A minibinder against a Bacillota zinc finger protein

The starting design was a minibinder of 90 residues that laid its strands and neighbouring loops against a zinc finger protein from Bacillota. All structures and effects described here were computed, and none was measured by experiment.

Target sequence, possibly one domain of the protein: MMTHELTCITCPIGCRLEIEENVIDGERQFDVSGNTCKRGETYAVNELTNPTRMVTTTVRIKGSHLRRIPVKTVEPIPKGDIMACMAELNEIVLEAPVACGDVVLEHVCGSGIAVVTTRSMERVERGSCQTVQAD

Starting binder: GLPEPEEMEPINFPDGEEQGYDFYVRRPVKAHILFQAEPGINVHAFREKGTDEVVINVFIPAPLLRLKESRQRELAEAAAREALRLLERQ

This is the structural model for those sequences.
Amino acid sequence: MMTHELTCITCPIGCRLEIEENVIDGERQFDVSGNTCKRGETYAVNELTNPTRMVTTTVRIKGSHLRRIPVKTVEPIPKGDIMACMAELNEIVLEAPVACGDVVLEHVCGSGIAVVTTRSMERVERGSCQTVQAD
Amino acid sequence: GLPEPEEMEPINFPDGEEQGYDFYVRRPVKAHILFQAEPGINVHAFREKGTDEVVINVFIPAPLLRLKESRQRELAEAAAREALRLLERQ
Repeated sequence: MMTHELTCITCPIGCRLEIEENVIDGERQFDVSGNTCKRGETYAVNELTNPTRMVTTTVRIKGSHLRRIPVKTVEPIPKGDIMACMAELNEIVLEAPVACGDVVLEHVCGSGIAVVTTRSMERVERGSCQTVQAD
Repeated sequence: GLPEPEEMEPINFPDGEEQGYDFYVRRPVKAHILFQAEPGINVHAFREKGTDEVVINVFIPAPLLRLKESRQRELAEAAAREALRLLERQ
């Protein structure tokens, strides 16, 4: 028997979940408590069995008014791959201009999943106040 | 205190459903940490390659975007402070 504690993130309530895990007849079984709705139970089971995440982070960019530009994976990736994904992205430096949706990596961590920019950025000189697009 | 967050535009891809913040701090750390601050805020703190700066990405999850912006900012700042505490402990 194993006991797990999680905070449910499916709604603003943030239920504190307690999960008891047993192996019965060769199957993992979960007994979830502390949830106020079914979504909390589903969240807990998924988190303990096959957690995936949309990864949202920033990468370096030169020639823009910001030092970094937001990016995301186009699909959720296994939670265990997040650190490798971040390490791969930390090697990247983009050059402005960049269009929203530009592909940063086609296959993050050797997966079939791309990382794309989530906004555009115009090219500017460092310290310039000239912009051609609203943020 | 923490430095002011560098501007983090709302992420507008495709529907503007996310909000992120970057904090930049100089710290003598080499750790790369990833954790979830309460209530479910994802935090990535890592040393920017080739610099002495730590970037603290704080991402407000979609369910929390219904909160007032001032509350979201407070949560982001608290999450960034927690990241700094963890970095100082190693």

In the model, binder Glu48 and Glu53 formed salt bridges within a basic patch made of target Arg60, Arg67 and Arg68, against which binder Tyr24, Phe46 and Val55 also lay. Binder His32, Leu34 and His44 faced a helical surface bearing target Ile82, Met83 and Met86. Binder Asp22, Asn57 and Phe59 met the target strand running from Thr56 to Thr58, while binder Ile11 and Phe13 covered the region of target Pro70, Lys72 and Thr118. Each variant carried a substitution in the binder and was compared with the incumbent, the best design up to that point.

1. His32Ile was predicted to be harmless, with no clear gain. The histidine, in a binder loop, had rested against target Met83, and isoleucine did the same. Elsewhere, binder Asp22 lost its packing against target Thr58, and binder Lys49 its backbone hydrogen bond to target Arg60. A more hydrophobic partner for the methionine was apparently not enough to help, and the starting design remained the incumbent.

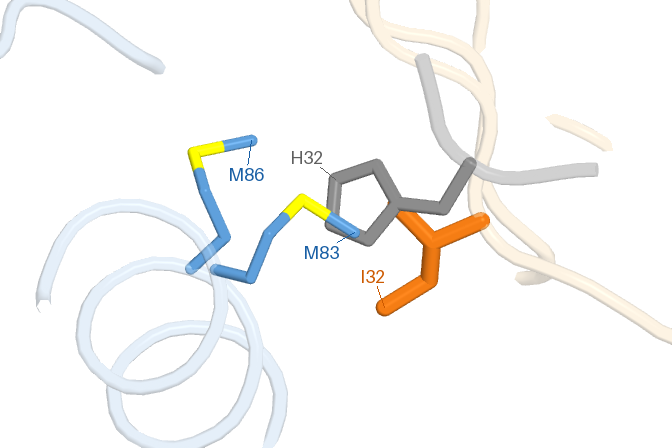
His32Ile near target Met83 and Met86, with the old side chain in gray, the new one in orange and target residues in blue. Dashes in these pictures mark polar contacts in a single prediction; the discussion ignores those that don't recur across predictions.

2. Val55Gln was predicted to weaken binding and was not kept. Valine, on the binder's fifth strand, had lain against target Arg68. The variant could not be placed reliably on the target, so its contacts were unknown. A compact, branched side chain suits a strand and the hydrocarbon stem of an arginine, and the longer, polar glutamine may have served both less well.

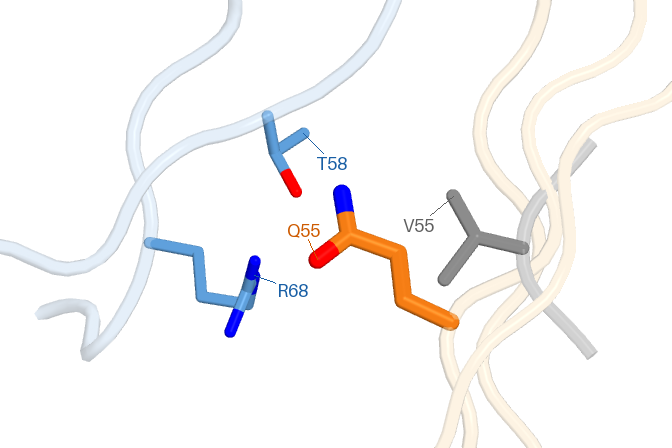
Val55Gln with target Thr58 and Arg68.

3. Phe46Pro was expected to reduce affinity greatly. From the fourth strand, the phenylalanine had spanned target Arg68, Met86 and Asn90, linking the basic patch to the helical surface. No trustworthy arrangement of the complex emerged with proline. It lacks both the aromatic ring and the backbone amide hydrogen used in strand pairing, so the damage probably involved lost packing, a disturbed strand, or both.

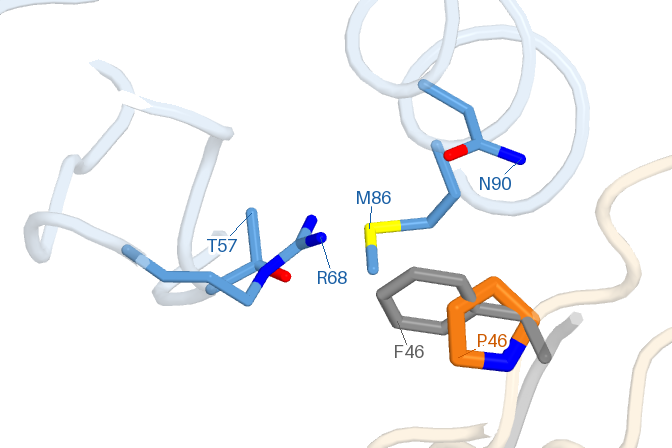
Phe46Pro laid onto the earlier design's pose, with target Thr57, Arg68, Met86 and Asn90.

4. His44Asn was predicted to strengthen binding, and the variant became the incumbent. The histidine, on the fourth strand, had touched target Met86. Asparagine kept that contact and added a hydrogen bond to target Thr57. Binder Asn57 gained packing and a hydrogen bond to the backbone at target Thr58, and binder Lys49 settled against target Asn90. In exchange, binder Asp22 and Leu34 lost packing against target Thr58 and Met83, respectively, and Lys49 gave up its backbone bond to target Arg60. The smaller amide seemed to allow a better polar fit along the target's threonine strand.

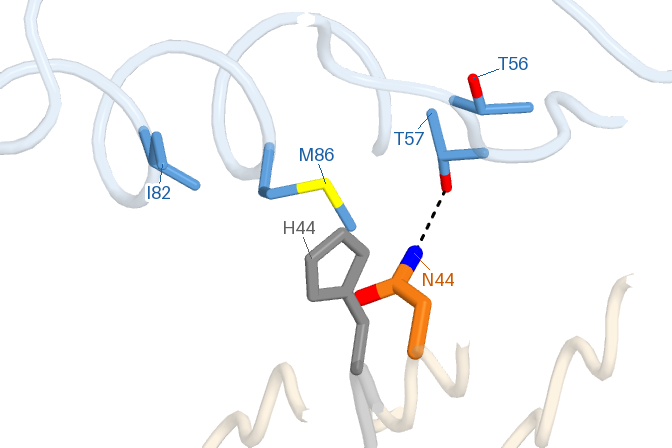
His44Asn with target Thr56, Thr57, Ile82 and Met86.

5. With Tyr24Val, predicted binding was much weaker. The tyrosine had extended from the second strand to lie against target Arg67 and Arg68, whereas valine held no lasting contact with the target. An aromatic ring offers arginine a broad surface and can attract its positive charge. Valine, although well suited to a strand, was probably too short to reach.

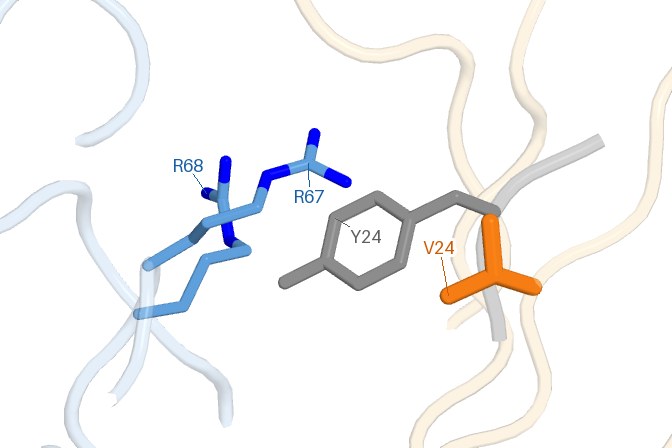
Tyr24Val with target Arg67 and Arg68.

6. Asn57Leu was predicted to diminish binding. On the fifth strand, the asparagine had hydrogen-bonded to target Thr57 and Thr58, including the backbone of the latter. Leucine, of similar size, still touched both threonines but could not form those bonds, and binder Lys49 lost its packing against target Asn90. Covering these polar groups without offering them a partner was the likely cost.

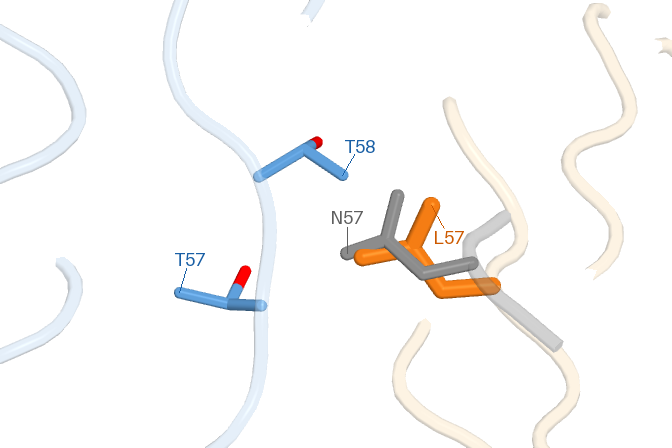
Asn57Leu with target Thr57 and Thr58.

7. Phe13Gln left predicted binding about the same, and the incumbent stood. The phenylalanine, on the first strand, had leaned on target Thr118, which glutamine only grazed. Binder Leu34 also lost contact with target Ile82. That these losses were tolerated suggested that this ring contributed little.

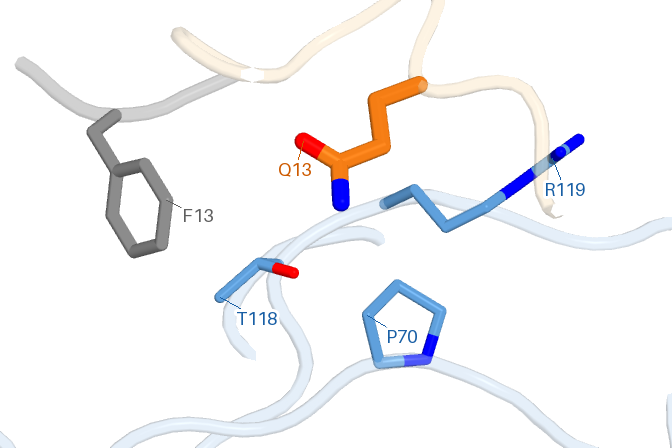
Phe13Gln with target Pro70, Thr118 and Arg119, the old binder laid onto the new pose.

8. Glu53Pro was predicted to be very harmful. The glutamate had reached from a loop to form a salt bridge with target Arg67, and the variant yielded no dependable model of the complex. Proline both removed the charge and restricted the backbone, so the lost ion pair could not be separated from a possible distortion of the loop.

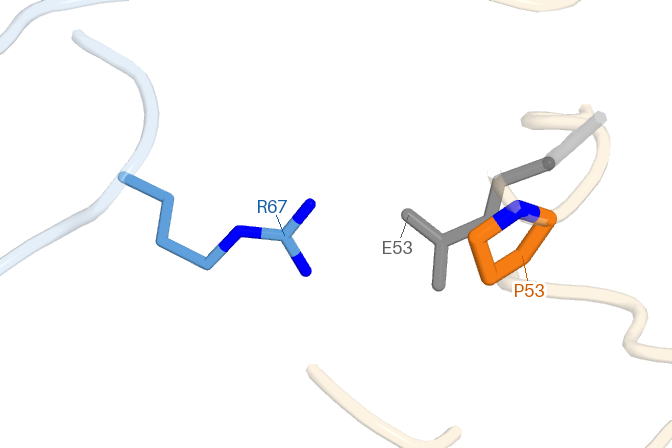
Glu53Pro with target Arg67.

9. Phe46Tyr was expected to reduce affinity. In the incumbent, the phenylalanine lay against target Arg68 and Met86. Tyrosine retained the methionine contact and hydrogen-bonded to target Arg68 and the backbone of target Thr58, but no longer packed against the arginine. Meanwhile binder Asn57 lost its own bond to that backbone, along with its packing there. The added hydroxyl appeared to compete with an existing interaction, so that its new hydrogen bonds brought no net benefit.

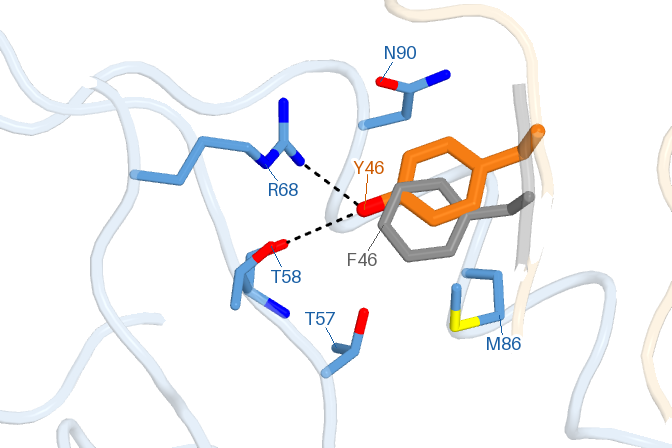
Phe46Tyr with target Thr57, Thr58, Arg68, Met86 and Asn90.

10. Val55Trp was predicted to weaken binding severely. Tryptophan touched target Arg67 as well as the Arg68 that valine had met, but the binder shifted on the target. Binder Tyr24 parted from both arginines, and binder Ile11 from target Pro70. The bulky indole probably displaced the tyrosine. Together with the glutamine variant, this pointed to a site suited to a small, nonpolar side chain.

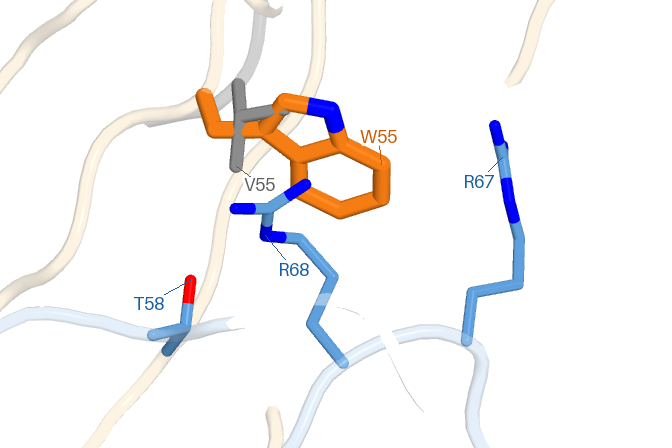
Val55Trp with target Thr58, Arg67 and Arg68.

11. Tyr24Glu made predicted binding far weaker. Where the ring had lain against target Arg67 and Arg68, glutamate formed a salt bridge with the former and still touched the latter. Binder Phe13 and Pro14 gained contacts with target Thr56 and Thr118, respectively, while binder Lys49 lost its packing against target Asn90. Since neither valine nor a complementary charge could replace tyrosine, its broad aromatic surface seemed to be what mattered.

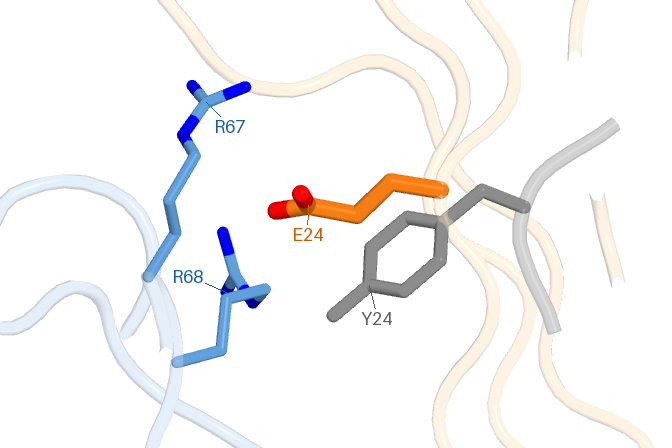
Tyr24Glu with target Arg67 and Arg68.

12. His32Pro was predicted to boost binding and joined His44Asn in a new incumbent. The loop histidine had by then only brushed target Met83, whereas proline sat against it. Nearby, binder Leu34 gained contacts with target Met83 and Met86, and binder Asn44 a hydrogen bond to the backbone of target Thr56. Isoleucine had also met the methionine, without benefit, so proline may have acted by shaping the loop and seating its neighbours. That comparison was imperfect, because isoleucine had been tried before Asn44 was present.

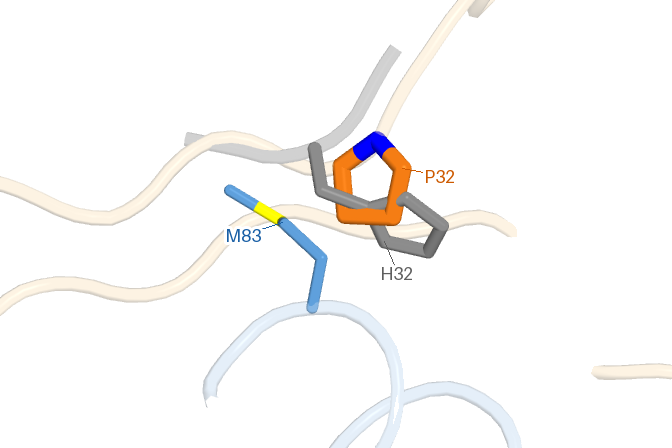
His32Pro with target Met83.

13. Gln19Thr was expected to leave affinity essentially unchanged and was not carried forward. Neither side chain at this position on the second strand made a persistent contact with the target. Threonine is generally comfortable in strands, and the exchange presumably left the interface undisturbed.

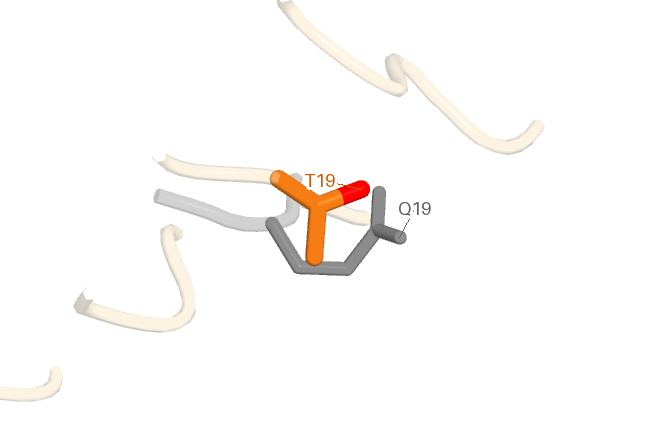
Gln19Thr, with no target residue near enough to be drawn.

14. Glu48Asp was predicted to diminish binding sharply. From its loop, the glutamate had formed salt bridges with target Arg60, Arg67 and Arg68. Aspartate maintained the interactions with Arg60 and Arg68 but lost Arg67. Binder Leu34 also parted from target Met86, and binder Phe46 from target Asn90. With the charge unchanged, the likely cause was reach: a side chain shorter by one methylene could no longer span the arginine cluster.

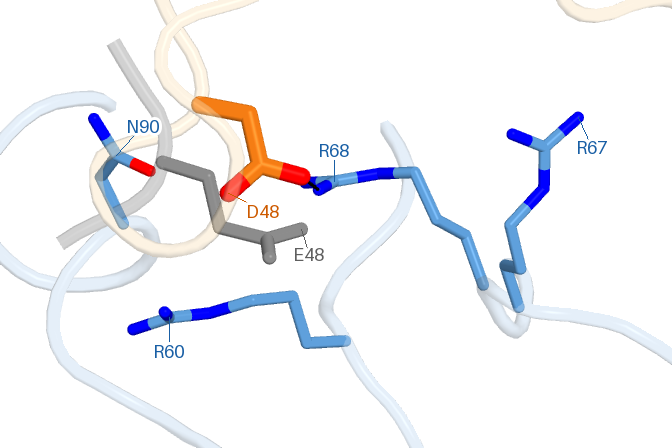
Glu48Asp with target Arg60, Arg67, Arg68 and Asn90.

15. Phe13Ile was predicted to be harmless but no improvement, so phenylalanine stayed. In this incumbent the ring contacted target Lys72 and Thr118, whereas isoleucine met target Pro70 instead. As with glutamine, the contacts changed to little effect, consistent with a permissive position.

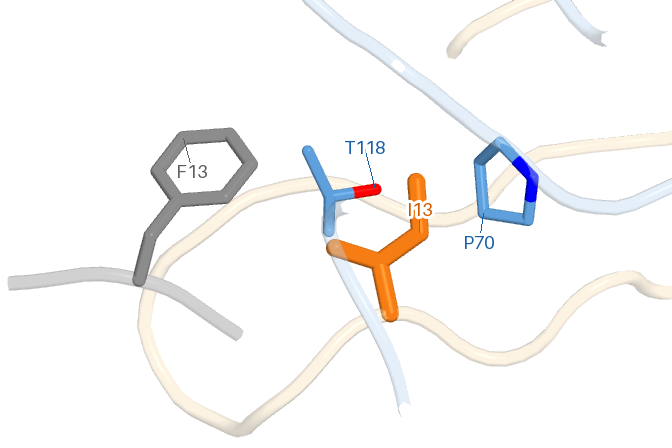
Phe13Ile with target Pro70 and Thr118, the old binder laid onto the new pose.

16. With Glu9Asp, predicted binding hardly changed, and the incumbent was retained. The loop glutamate had only skimmed target Arg119, and aspartate had no stable target partner. The shortening that had been so costly at binder position 48 was tolerated here, probably because no salt bridge depended on it.

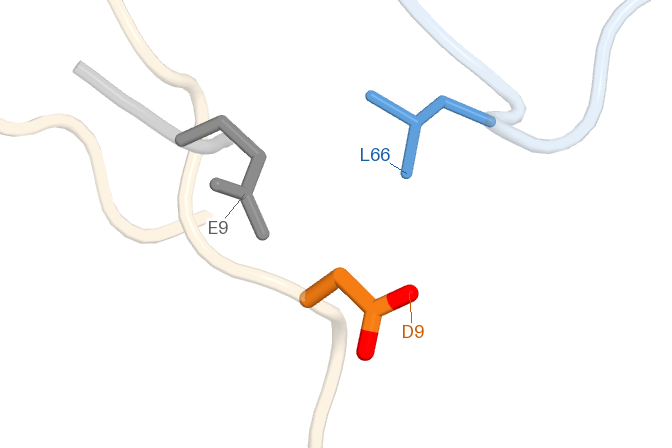
Glu9Asp with target Leu66, the old binder laid onto the new pose.

The best design of the series was His32Pro+His44Asn. Its predicted binding was much stronger than that of the starting design, and its interface was modelled with confidence.

Final binder: GLPEPEEMEPINFPDGEEQGYDFYVRRPVKAPILFQAEPGINVNAFREKGTDEVVINVFIPAPLLRLKESRQRELAEAAAREALRLLERQ

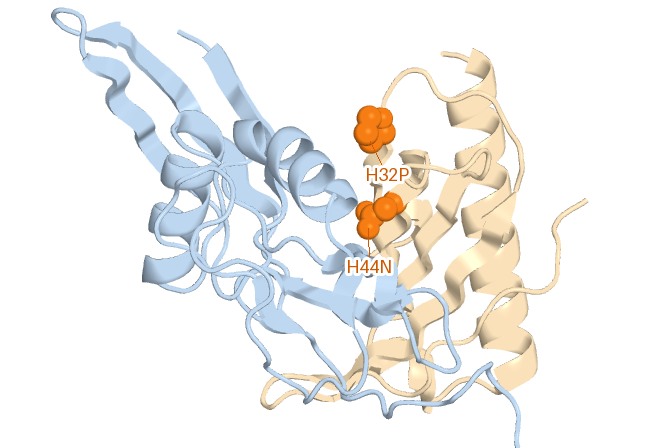
The whole final complex, with the target in pale blue, the binder in pale orange and the side chains changed by His32Pro+His44Asn as orange spheres.

At the target's cluster of Arg60, Arg67 and Arg68, the predictions favored acidic and aromatic partners together. On the binder, that meant a full-length glutamate at position 48, tyrosine at 24, phenylalanine at 46 and a compact nonpolar residue such as valine at 55. Glutamate was also favored at 53, though it was compared only with proline. Along the target's threonine strand, small hydrogen-bonding amides were preferred, namely asparagine at binder positions 44 and 57. Against the target's helical methionines, the preference was for proline at binder position 32, with the unvaried Leu34 supplying hydrophobic contact nearby. Binder positions 9, 13 and 19 tolerated the substitutions tried.

The predictions argued against shortening the acid at binder position 48, removing the ring at 24, placing proline at 46 or 53, adding bulk or polarity at 55, and making 57 nonpolar. They also disfavored new interactions that came at the expense of established ones, whether a salt bridge at 24, a hydroxyl's hydrogen bonds at 46 or wider packing at 55.